The target was an AraC-type arabinose-binding/dimerisation domain-containing protein from Pseudomonadota: MMDRILVLNEKFACTMGLAVFIGVPGATHDHAHWTHQIAIDMDGHDVECFCDGQWIRSIGVFVPAGHPHRVDSGRQINLFFDASVDWIDEVFGGALDTSCGRVLDRDTLQGIQSCFYEGIDIETGMSVFAEAFELKRQNMVNPNIERRWEEVLRKVQAIQKDQGDKTDPEYSKLGALFMTSIDPH

The starting design, a 71-residue minibinder, was the first lead: MSEIDKAFEEIFEILDKLEEAKKKGELTKEKLLKYYEELEKIGKRPNMSKKFRGGVEMLMSIFLFIMASLN

The site had two parts. Binder helix 1 laid F8, F12 and L15 along target helix residues I145 to I159, with salt bridges to target R148 and K155. Binder helix 3 reached target W149 and the strand residues L6, L8 and C14. All structures and binding outcomes here are predictions, with no experimental measurements behind them.

The first mutant, E57P/F65R, was predicted to bind worse. In helix 3, E57 had hydrogen-bonded to target W34, and F65 had rested on target L8, N9 and Q160. The mutant could not be placed reliably. Proline may have disturbed the helix, or arginine may have suited the partly nonpolar patch poorly.

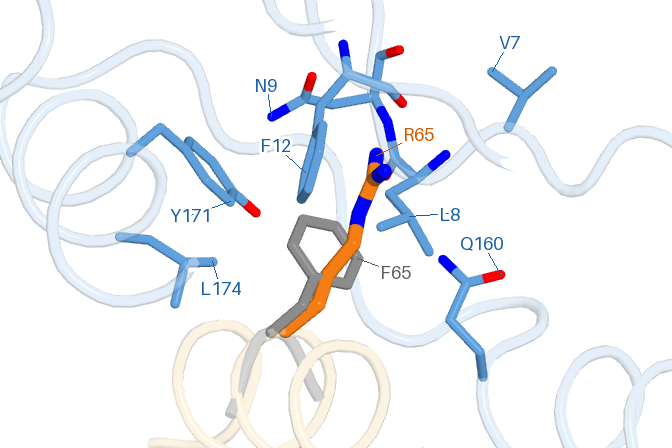
F65R, laid onto the earlier pose near target L8, N9 and Q160, with the old side chain gray, the new one orange and target residues blue. Each close-up shows one of several predicted models, with close polar atoms joined by dashes; a bond that most other predictions lack is treated as absent in the text.

K22G left predicted binding unchanged. In helix 1, K22 had hydrogen-bonded to the backbone of target A158, I159 and K161, whereas glycine only grazed target Q163. The binder shifted and its L64 met target L177, perhaps compensating. The substitution was not kept.

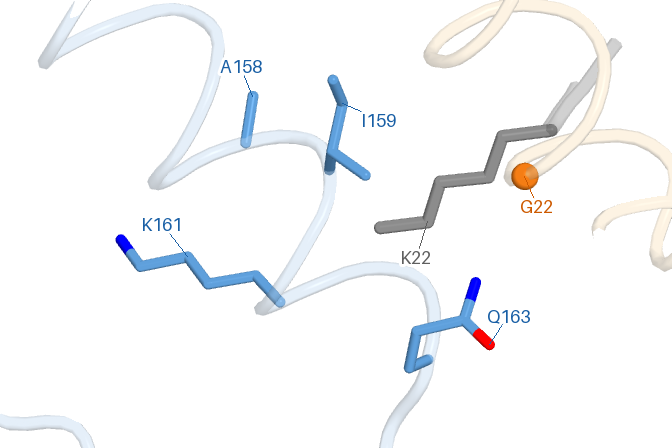
K22G beside target A158, I159, K161 and Q163.

With G55F/F65K, the modelled interaction got much weaker. G55 in helix 3 had lightly touched target M16 and W149, where a phenyl ring may not fit, and position 65 again traded a ring for a charge. No reliable pose emerged, and either substitution could have been responsible.

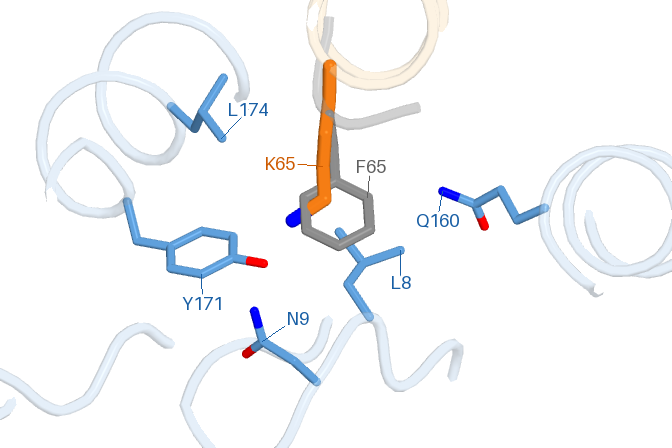
F65K with target L8, N9 and Q160.

F12M/N71D was predicted to bind about as well as the current lead, which stayed in place. Methionine in helix 1 retained contact with target V152 and K155 but not R148 and E151, suggesting that a flexible nonpolar chain sufficed. Binder loop position 71 had no steady partner in either form.

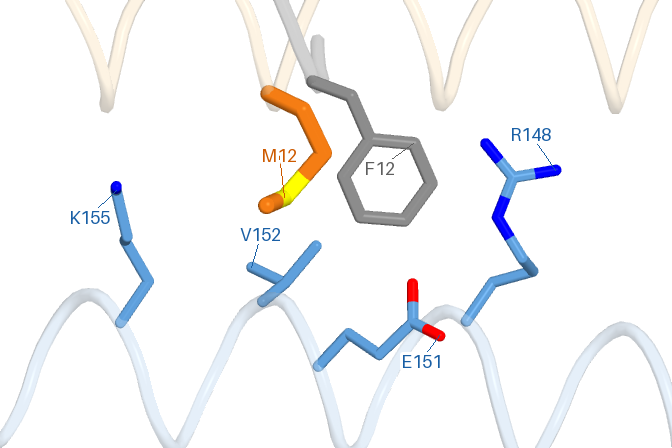
F12M against target R148, E151, V152 and K155.

E57N greatly improved predicted binding and became the current lead. This helix 3 position exchanged its contacts with target W34 for packing against I182 in a target loop, while binder F63 gained contact with target V156. Removing a negative charge near target D82 and D183 may also have helped.

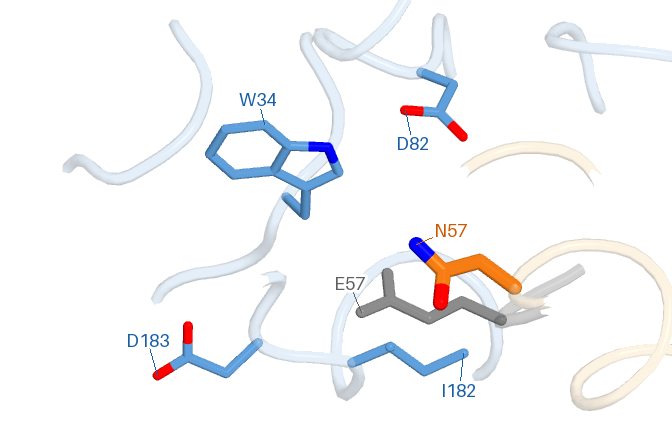
E57N among target W34, D82, I182 and D183.

F8Y/F63W was expected to be a much weaker binder than this lead. Tyrosine kept the helix 1 contacts with target I145, R148, W149 and V152, and added hydrogen bonds to W149 and the I145 backbone. In helix 3, however, W63 lost target V156. The pose shifted, loosening binder F12 and L15, so one or both larger rings probably disturbed the fit.

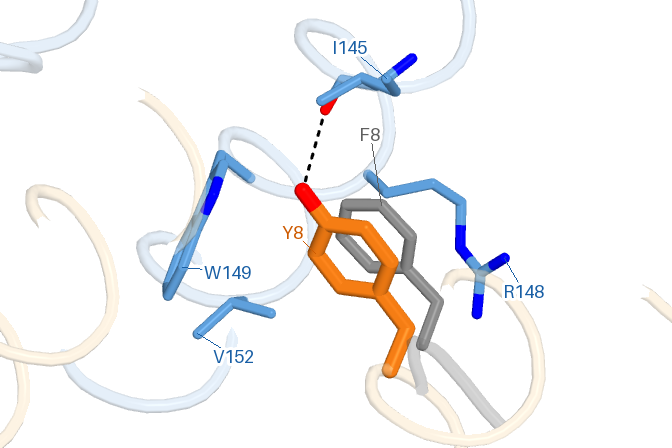
F8Y with target I145, R148, W149 and V152.

L64D reduced predicted binding. L64 in helix 3 had no steady partner in the current lead, and aspartate merely brushed target H29 and H33. Yet the binder moved, and its L15 lost target I159. Aspartate's low helix propensity offered one possible reason.

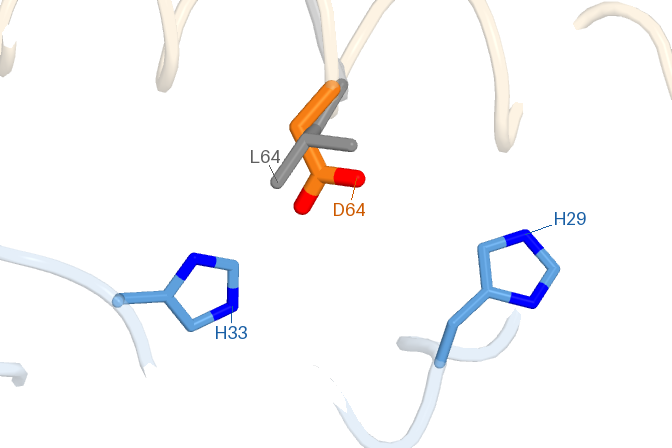
L64D near target H29 and H33, with the old binder laid onto the new pose.

For I11Y/V56S, predicted binding was weaker. Position 11 in helix 1 moved from target V152 to W149, which S56 in helix 3 also contacted. The pose shifted and binder K22 lost hydrogen bonds to the target backbone, suggesting that repacking around W149 displaced helix 1.

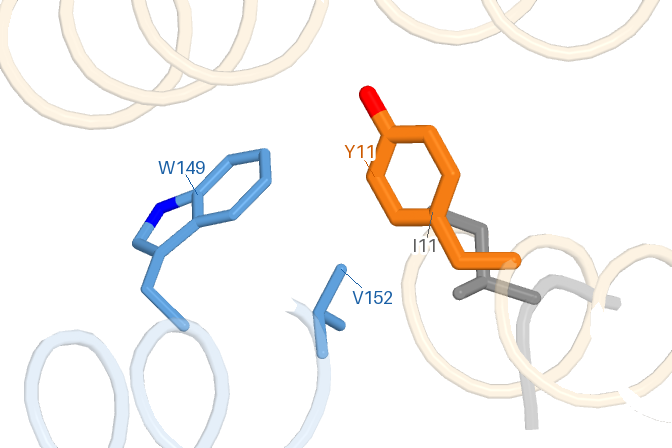
I11Y beside target W149 and V152.

D5K/F8E was predicted to bind far worse. In helix 1, D5 had formed a salt bridge with target R148, and F8 had nestled among target I145, R148, W149 and V152. The mutant had no dependable pose. Lysine would face a like charge and glutamate a largely nonpolar surface, so both were plausible causes.

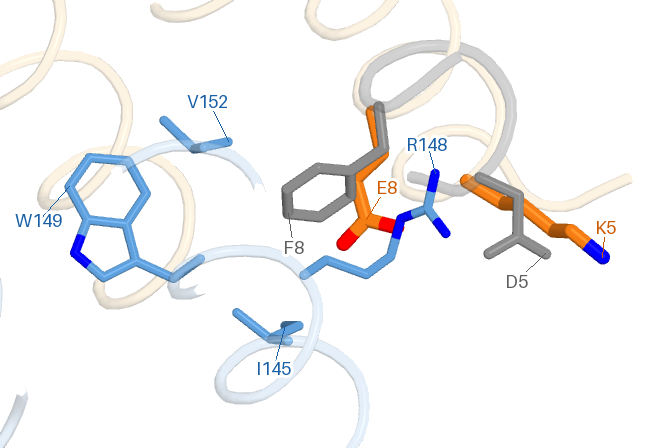
D5K/F8E with target I145, R148, W149 and V152.

L27N/I62A made the modelled interaction much weaker. I62 in helix 3 had bridged target L6, C14 and V156, while alanine reached only target L8, probably leaving a cavity. Binder loop position 27 also lost a faint contact with target I159, and the two effects could not be separated.

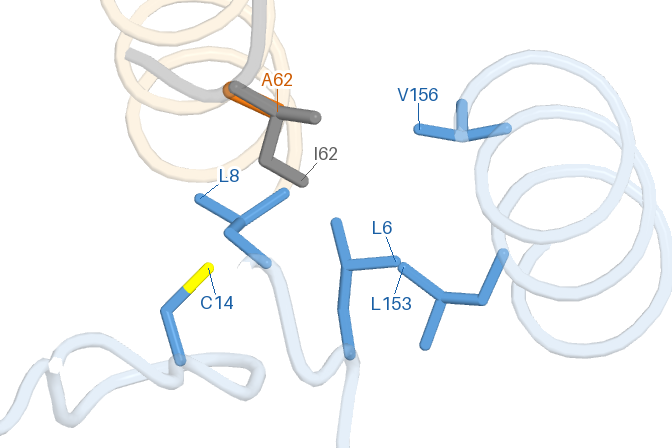
I62A among target L6, L8, C14 and V156.

In L15M/M58V, predicted binding was sharply reduced. L15 in helix 1 had lain against target V152, K155 and I159, and M58 in helix 3 against target M16 and L153. Both replacements were nonpolar, hinting that shape mattered, but without a trustworthy pose the cause remained open.

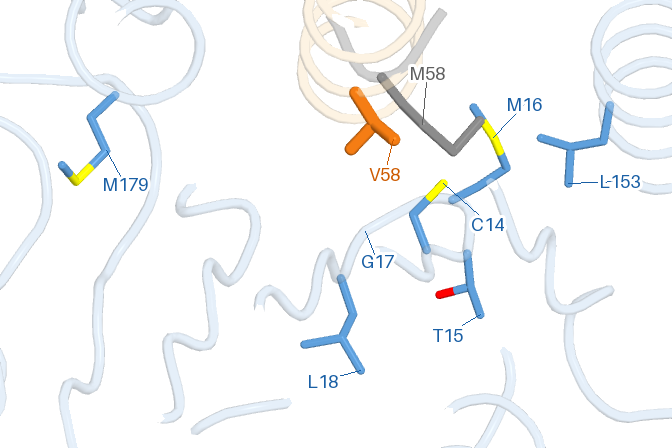
M58V near target M16, G17 and L153.

K51R/S69M was expected to be a much stronger binder and became the current lead, retaining E57N. In helix 3, K51 had rested on target V85, whereas arginine formed salt bridges with target D82 and E146, despite the nearby positive charge of target R137. Its broad guanidinium group seemed suited to spanning both acids. M69 packed against target K166, which serine had only skimmed, and binder E40, R53 and V56 gained contacts along the target loop around I182. Neither substitution was tested alone.

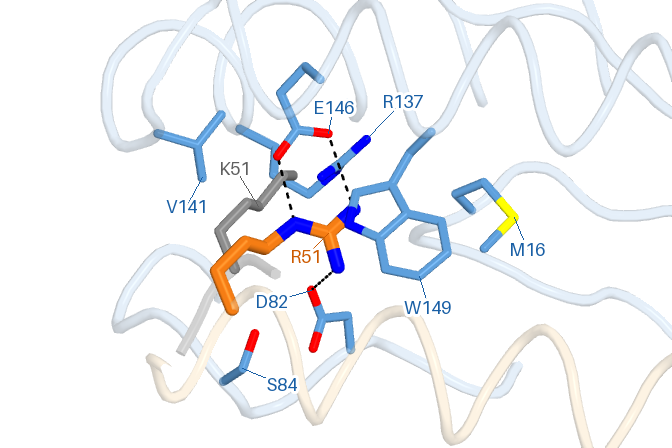
K51R with target D82, R137 and E146.

E19N/F65I made little difference to predicted binding and was not carried forward. N19 in helix 1 settled against target I159. In helix 3, isoleucine kept target L8 and L177 and exchanged target N9 and F12 for L174 and F178. This patch apparently accepted a nonpolar side chain without a ring.

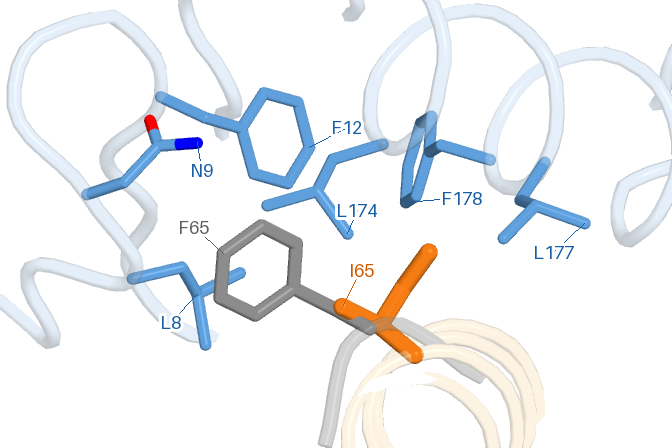
F65I among target L8, F12, L174, L177 and F178.

I62L was predicted to bind worse. Leucine kept target L6, lost C14 and gained L8, V156 and F178. Meanwhile, E40 and K44 in binder helix 2 lost target S181 and I182. Moving the side chain's branch point may have altered how the helices sat.

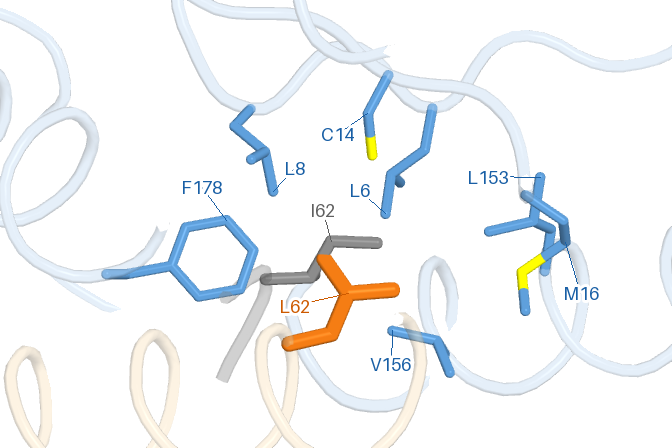
I62L with target L6, L8, C14, V156 and F178.

With M58Y, predicted binding was far weaker. Tyrosine in helix 3 kept target M16 and G17, added target T15, L18 and W34, and hydrogen-bonded to the backbone of target L18 and A19. However, binder F8 lost target I145, and the same helix 2 contacts disappeared. Accommodating the ring seemingly cost more elsewhere than it gained locally.

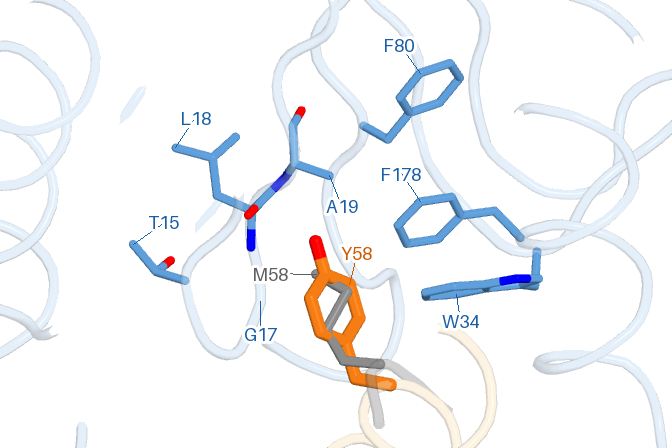
M58Y beside target T15, G17, L18, A19 and W34.

The best design overall was K51R/E57N/S69M, predicted to bind far better than the start, with a confidently modelled interface: MSEIDKAFEEIFEILDKLEEAKKKGELTKEKLLKYYEELEKIGKRPNMSKRFRGGVNMLMSIFLFIMAMLN

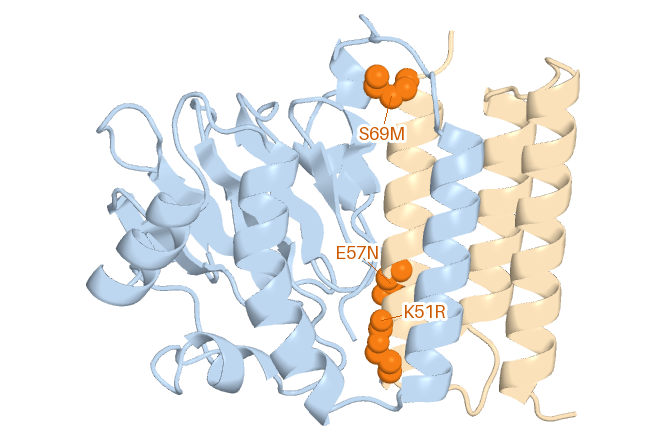
The final complex, with the target pale blue, the binder pale orange and the K51R/E57N/S69M side chains as orange spheres.

The predictions favored a nonpolar face on binder helix 1, with F8, L15 and phenylalanine or methionine at 12 covering the target helix around V152. Binder D5 and D16 flanked this face, pairing with target R148 and K155, while the hydrogen bonds of binder K22 appeared dispensable in the starting design.

On helix 3, they favored methionine at 58, isoleucine at 62 and a sizeable nonpolar residue at 65 toward the target strands and adjoining loop. Neutral asparagine suited position 57 beside target I182, and arginine at 51, facing target D82 and E146, was favored together with methionine at 69.

They disfavored aspartate at binder position 64, leucine at 62 and tyrosine at 58. Charges at 8 or 65 and extra bulk at 8, 11, 55 or 63 also looked risky, though only double mutants tested them. Extra local contacts did not ensure stronger predicted binding when the rest of the interface loosened.